Mutating a nanobody against a Leptospiraceae MGMT family protein

The target was an MGMT family protein from a Leptospiraceae bacterium, possibly a single domain of it. The site combined helices and neighbouring loops, mixing charged and hydrophobic side chains.

Target sequence: MSADRQSLNNANDLRNRIVQCIKSIPAGRVASYGQIAKMAGHPRAARQVARVLRQSGRSENLPWHRIINSGGRISLPGRGQIDSPYARQKSLLIKEGIKFDATDRVDFKQFGVRRIRRADMSSKASRKR

Starting nanobody: QVQLQESGGGLVQAGGSLRLSCAASGNINPASIMGWYRQAPGKERELVAGINYVGLTKYADSVKGRFTISRDNAKNTVYLQMNSLKPEDTAVYYCAVKRRDLGPGGGPKTYWGQGTQVTVSS

A model of the two together, with the target as the first chain:
């Protein structure tokens, strides 16, 4: 078995774990890109989490709105505009009961996702295939 | 599909007030923008006011300080309080809902009410 085949299998495994971790974020909870990477077993892969959201977020109906940056802020553009990607993400989070403070931050102590259980990840991966 | 029902139009003296209401039914989501447009005879339809789910607003310059838009998310209803009315405010007022897909990059679709006449006499 060549090193190239093992690298491709590892990359597919990481992507699948990232997708399952994102799907497991419950309504009313948020996670950072780094937290998703850590839960997927690759704590340095935050950029890969962002890539998965860009490539598969819409087609896989991922709860992309539940992912915010490590500072507790929405990363999308258009803060303060009535109809922007920022406003749409904030509206979705508010509907789920998330609260933003006066500086437009979400408190991870209150709304951060708890540890995702292994059974949830396995079950969701099985259904997707 | 979204259906809109406006109410509250009518005839009022200059300086008076009216309150418009619009109840939306059907497939509304939190990303939807609700608002009011108006069209006077011989003019193009123009935005009067808009409001999103979290309460951010936008007003036409001609109505700032006189009109207030508000939204009841539980009832999917938007209101336009119109104070200090002028004859220039005479128009058909249309409720509008801009509904968006919940994913990034989704395109909007705008649904219109049938309109309610507001007439401001001097």

Numbering runs sequentially along each chain, with no antibody scheme, and every mutation was in the nanobody. At the start, CDR1 and CDR2 lay against the target's Ile82 loop and the helix bearing Ser91, while CDR3 reached its Asp83 and Arg88. All structures and binding outcomes were computational estimates, and none was measured.

Step 1 made Gly103→Tyr and Pro104→Gly, and came out ahead of the starting design in the prediction. Gly103 had no steady contact, whereas tyrosine lay against the target's Asn61 and Trp64. Position 104 only grazed the target's Arg58 either way, so the new aromatic surface was the likelier cause. This became the parent sequence.

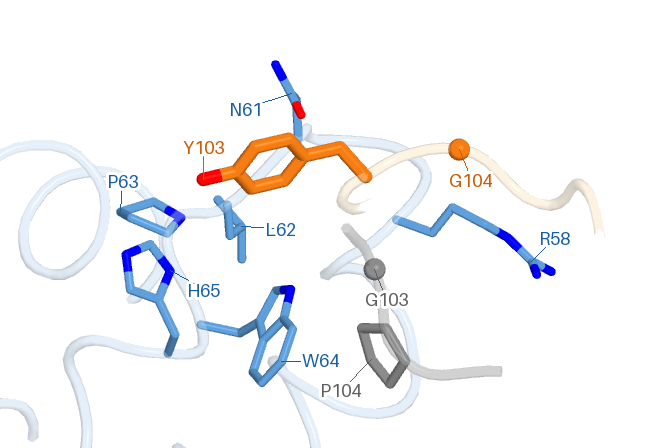
Gly103→Tyr and Pro104→Gly near the target's Asn61 and Trp64, with old side chains gray, new ones orange and target residues blue. Throughout, dashed lines are the polar contacts of just the one model drawn; the text follows the consensus of the predictions, so the two can differ.

With Ala31→Leu and Lys58→Asn, step 2 ranked higher. Leucine kept alanine's contact with the target's Arg88 and also reached Leu92, a natural hydrophobic partner, although the nanobody's Leu102 lost its own hold on that residue. Asn58 touched the target's Ile82 as lysine had. Neither mutation was tested alone, and both were carried forward.

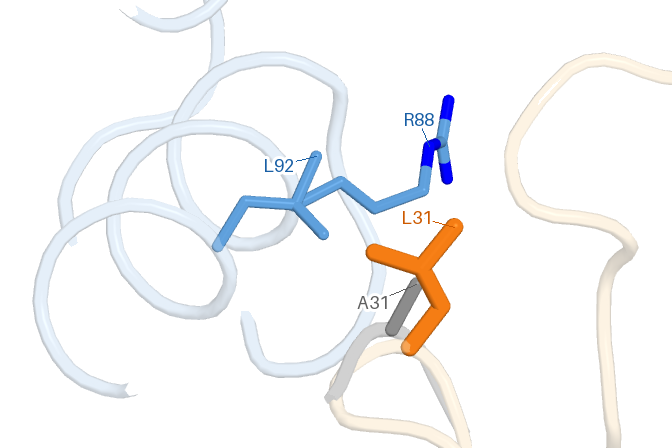
Ala31→Leu beside the target's Arg88 and Leu92.

Step 3, Lys98→Tyr with Gly104→Glu, was less likely to bind, by the model. Lysine's salt bridge to the target's Asp83 gave way to a glancing contact, and Glu104 formed no compensating bridge with the target's Arg58. The lost charge pair probably mattered, and the parent sequence stayed.

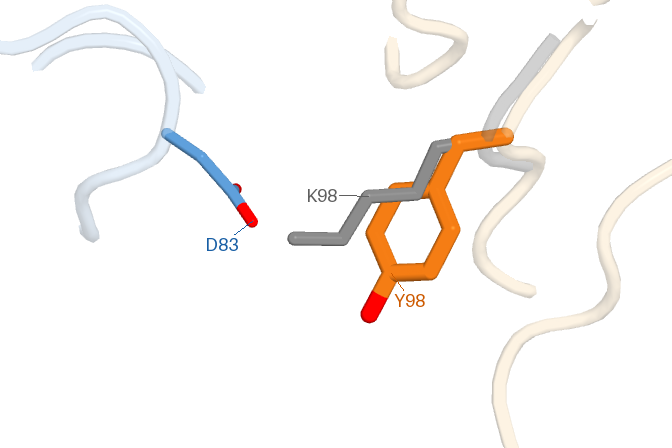
Lys98→Tyr next to the target's Asp83.

Tyr53→Leu and Arg100→Tyr put step 4 far behind in the prediction. Tyr53 had spanned the target's Ser91, Ile94 and Lys95, but leucine reached only Ser91. Tyr100 replaced arginine's salt bridge to the target's Asp83 with hydrogen bonds to Asp83 and Arg88. Either change could have been responsible, and neither was kept.

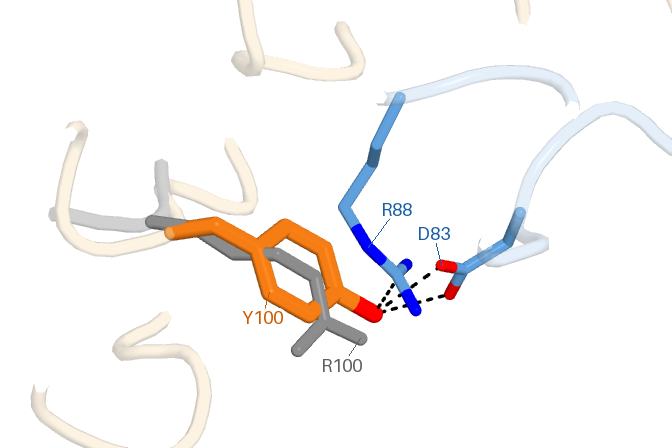
Arg100→Tyr with the target's Asp83 and Arg88.

Step 5 combined Arg100→Tyr, Gly104→Pro, Pro108→Ser and Thr110→Asp, and ranked higher. Arginine had paired with the target's Asp83 at the price of sitting near its positive Arg88; neutral tyrosine hydrogen-bonded to and rested against both. The restored Pro104 met the target's Trp64, while positions 108 and 110 made no steady contact.

Elsewhere, the nanobody's Asp101 gained a salt bridge to the target's Arg58, Leu102 a backbone hydrogen bond to Trp64, and Leu56 contact with Ile82. No mutation could take sole credit, but the result pointed to losing Tyr53 as the trouble in step 4. This variant became the parent sequence.

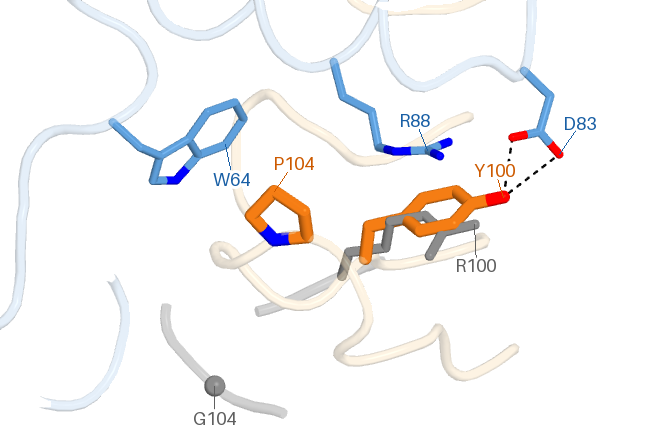
Arg100→Tyr and Gly104→Pro with the target's Trp64, Asp83 and Arg88.

Step 6 introduced Tyr53→Ser, Leu56→Trp, Tyr100→Phe and Asp101→Ser, and ranked far lower. Ser53 hydrogen-bonded to the target's Ser91 but gave up Lys95. Phe100, lacking a hydroxyl, kept tyrosine's packing without its hydrogen bonds, and Ser101 lost the salt bridge. Trp56 spread more widely than leucine, reaching the target's Tyr86, Ala87 and Lys90, yet that did not rescue the set.

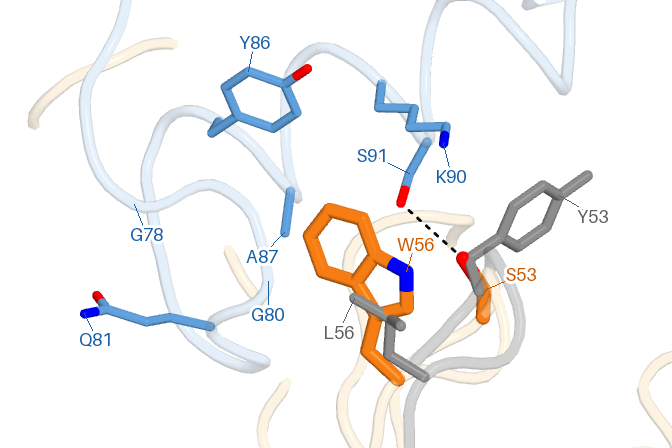
Leu56→Trp and Tyr53→Ser among target residues including Tyr86, Lys90 and Ser91.

After Leu31→Arg and Tyr53→Ser, step 7 was far less likely to bind, by the model. No reliable pose emerged, so any explanation was tentative. The pair put a positive charge where leucine had touched the target's Arg88 and Leu92, and removed the ring that had covered its Ser91 and Lys95.

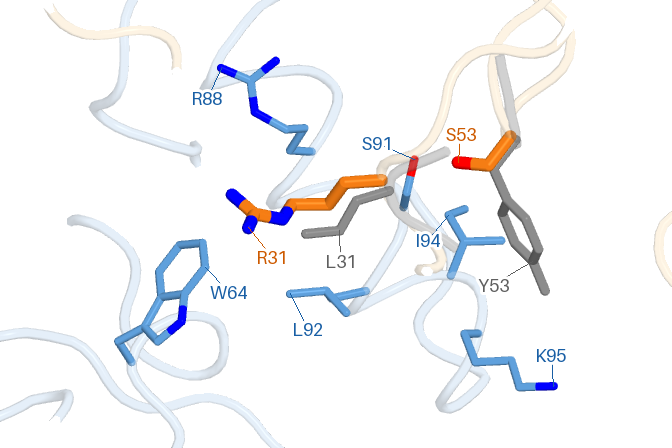
Leu31→Arg and Tyr53→Ser laid onto the earlier pose, near the target's Arg88, Leu92 and Lys95.

Step 8, Tyr103→Gly with Pro104→Ile, came out behind in the prediction. In the parent sequence, Tyr103 nestled against the target's Gly57, Arg58, Asn61 and Trp64 and hydrogen-bonded to Asn61. Glycine left only faint contact. Ile104 extended beyond proline's Trp64 contact to Gly57 and Arg58, apparently an incomplete substitute.

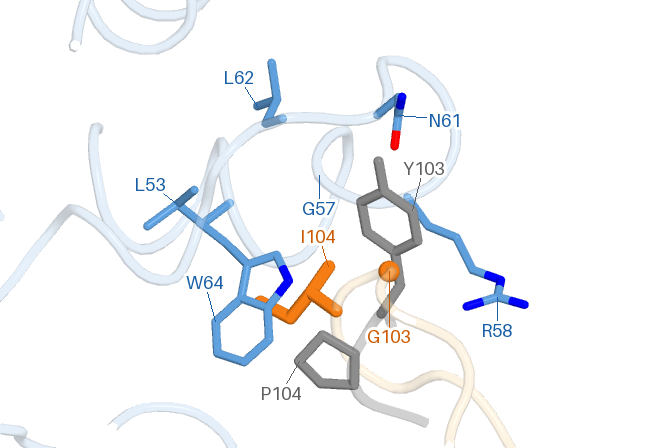
Tyr103→Gly and Pro104→Ile near the target's Gly57, Arg58, Asn61 and Trp64.

Tyr100→Arg and Tyr103→Gly, in step 9, ranked far lower. Arg100 regained its salt bridge to the target's Asp83, along with the like charge beside Arg88, and Gly103 only brushed the target's Arg58. The contacts that the nanobody's Leu56, Asp101 and Leu102 had gained in step 5 vanished, suggesting that the tyrosines helped seat their neighbours.

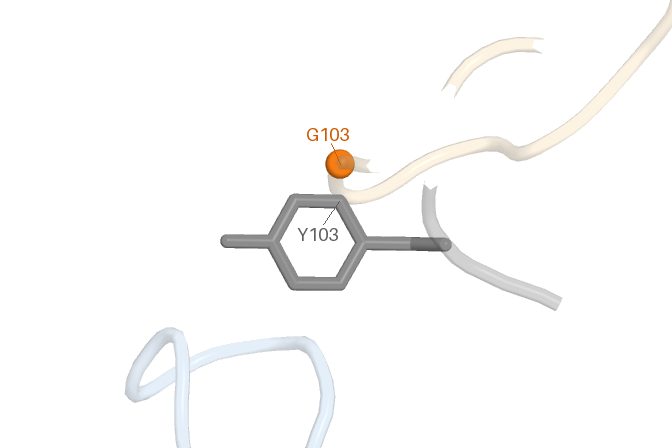
Tyr103→Gly with the old binder laid onto the new pose, and no target residue close enough to draw.

Step 10 made Pro30→Asp, Gly50→Arg, Val54→His and Tyr103→Glu, and fell far behind in the prediction. The model could not place it with confidence. Pro30 and Val54 had rested on the target's Ser91 helix, and Gly50 had skimmed its Ile82. Polar or charged replacements may have suited these surfaces poorly, but the culprit could not be identified.

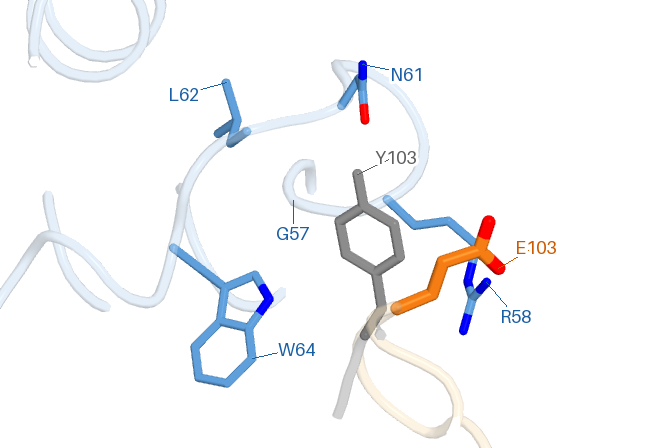
Tyr103→Glu laid onto the earlier pose, by the target's Arg58, Asn61 and Trp64.

For step 11, Val54→Gly and Tyr103→Met, the ranking was lower. Glycine all but abandoned valine's place against the target's Lys90, Ser91 and Ile94. Met103 still touched the target's Arg58 and Trp64, with a backbone hydrogen bond to Arg58, but lost Gly57 and Asn61. Its flexible chain seemed to replace only part of the ring.

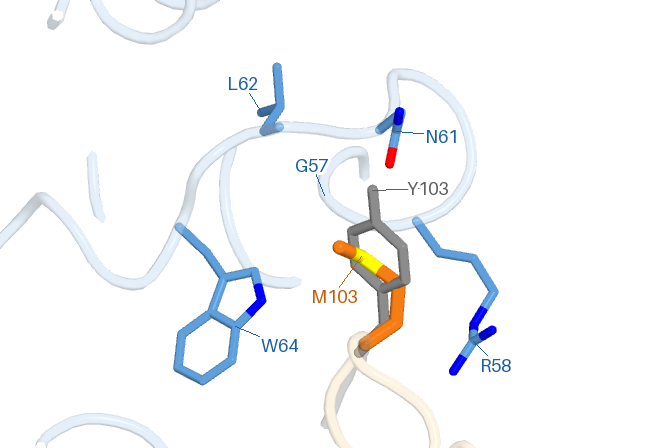
Tyr103→Met near the target's Arg58, Asn61 and Trp64.

Step 12 paired Tyr100→Asn with Gly106→Arg and was far less likely to bind, by the model. Asparagine, though polar, held no steady contact where tyrosine had joined the target's Asp83 and Arg88, perhaps because it was too short. Arg106, like glycine, merely grazed the target's Arg58. The salt bridges from the nanobody's Lys98 and Asp101 also disappeared.

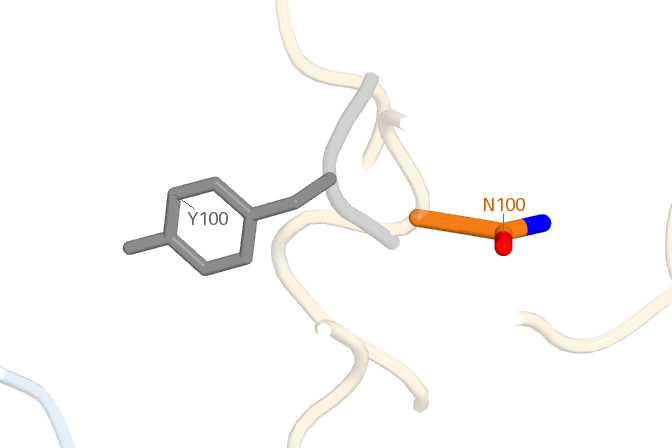
Tyr100→Asn with the old binder laid onto the new pose, and no target residue within drawing range.

Asn52→Ser, Val54→Ser, Asn58→His and Tyr100→Val left step 13 ranked far lower, with no dependable pose. Both asparagines had touched the target's Ile82, and Asn52 had hydrogen-bonded to its backbone. Changing them while shrinking positions 54 and 100 plausibly disturbed several anchors at once.

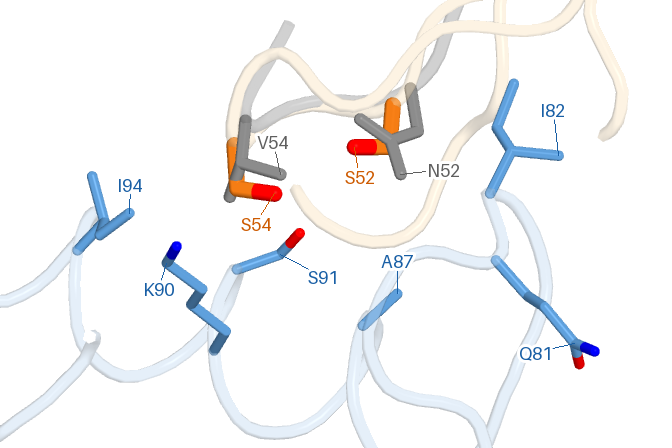
Val54→Ser and Asn52→Ser near the target's Ile82, Ser91 and Ile94.

In step 14, Tyr100→Leu and Tyr103→Leu came out far behind in the prediction. Leu100 retained contact with the target's Arg88 but lost Asp83 and the hydrogen bonds. Leu103 kept only the target's Arg58, through packing and a backbone hydrogen bond. Hydrophobic bulk alone seemed insufficient for these partly polar patches.

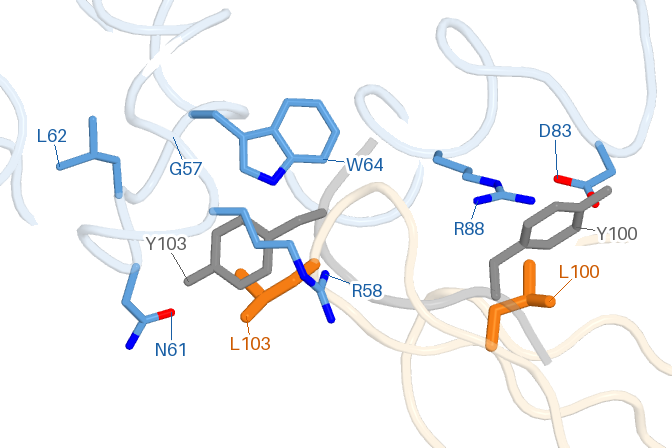
Tyr103→Leu and Tyr100→Leu with the target's Asn61, Trp64, Asp83 and Arg88.

Step 15, Ile51→Phe with Tyr103→Val, ranked far lower. Position 51 lost its slight contact with the target's Ile82, and the nanobody adopted a different pose, with Val103 against the target's Ala50 and Arg54 instead of the Trp64 patch. The contacts did not show which mutation caused the move.

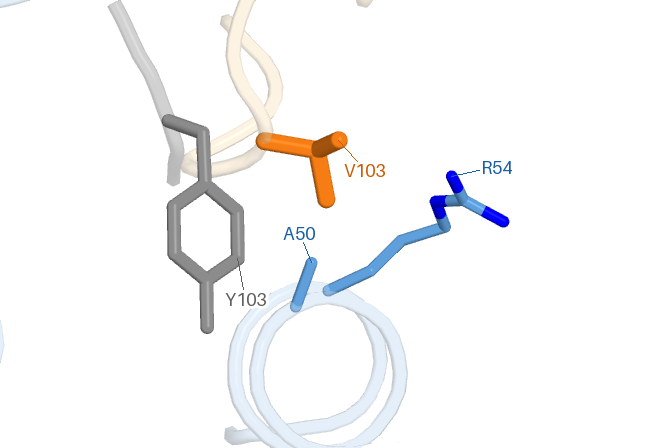
Tyr103→Val with the old binder laid onto the new pose, beside the target's Ala50 and Arg54.

With Tyr53→Asn and Leu56→Phe, step 16 was far less likely to bind, by the model. Asn53 scarcely reached the target's Ser91 and Lys95, while Phe56 traded leucine's fit on its Gly80 and Ile82 for fleeting contacts. The nanobody's Pro30 and Val54 lost some packing and Lys98 its salt bridge, consistent with a wider loosening.

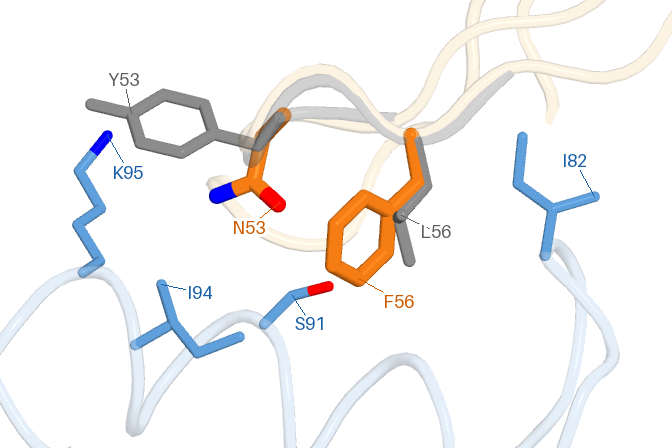
Leu56→Phe and Tyr53→Asn with the old binder laid onto the new pose, near the target's Ile82, Ser91 and Lys95.

Step 17 made Pro30→Tyr, Asn52→Tyr, Val54→Leu and Tyr103→Phe, and ranked far lower. Its pose was too uncertain to read. Larger side chains may have crowded the target's Ser91 helix and Ile82 loop, and phenylalanine lacked tyrosine's hydroxyl, but these effects could not be separated.

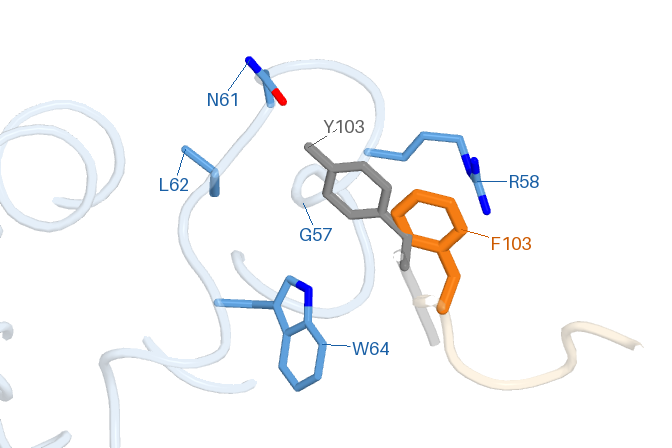
Tyr103→Phe laid onto the earlier pose, near the target's Arg58, Asn61 and Trp64.

The best design was the parent sequence from step 5, which ranked far higher than the start and had a confidently predicted interface. It carried Ala31→Leu, Lys58→Asn, Arg100→Tyr, Gly103→Tyr, Pro108→Ser and Thr110→Asp.

Final nanobody: QVQLQESGGGLVQAGGSLRLSCAASGNINPLSIMGWYRQAPGKERELVAGINYVGLTNYADSVKGRFTISRDNAKNTVYLQMNSLKPEDTAVYYCAVKRYDLYPGGGSKDYWGQGTQVTVSS

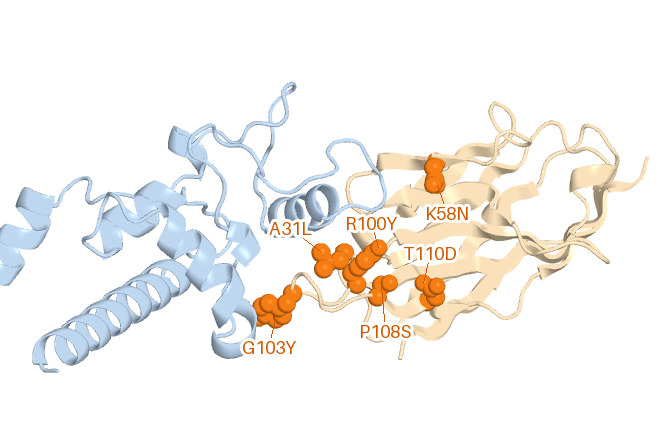
The whole final complex, with the target pale blue, the binder pale orange and side chains that differ from the start as orange spheres.

The predictions favored tyrosines at three nanobody positions: 53 across the target's Ser91 and Lys95, 100 linking its Asp83 and Arg88, and 103 against its Gly57, Arg58, Asn61 and Trp64. The latter two combined broad packing with hydrogen bonding. Around them, the favored design used modest nonpolar side chains, with Pro30, Leu31 and Val54 on the target's Ser91 helix, Ile33 and Leu56 on its Ile82 loop, and Pro104 on its Trp64. Asn52 bonded to the target's Ile82 backbone, while Lys98 and Asp101 complemented its Asp83 and Arg58.

Because mutations always came in groups, individual preferences remained inferences. Taken together, the predictions argued against replacing those tyrosines with small or aliphatic residues, breaking the salt bridges at 98 and 101, putting arginine beside the target's Arg88, or substituting bulkier side chains at positions 30, 52, 54 and 56.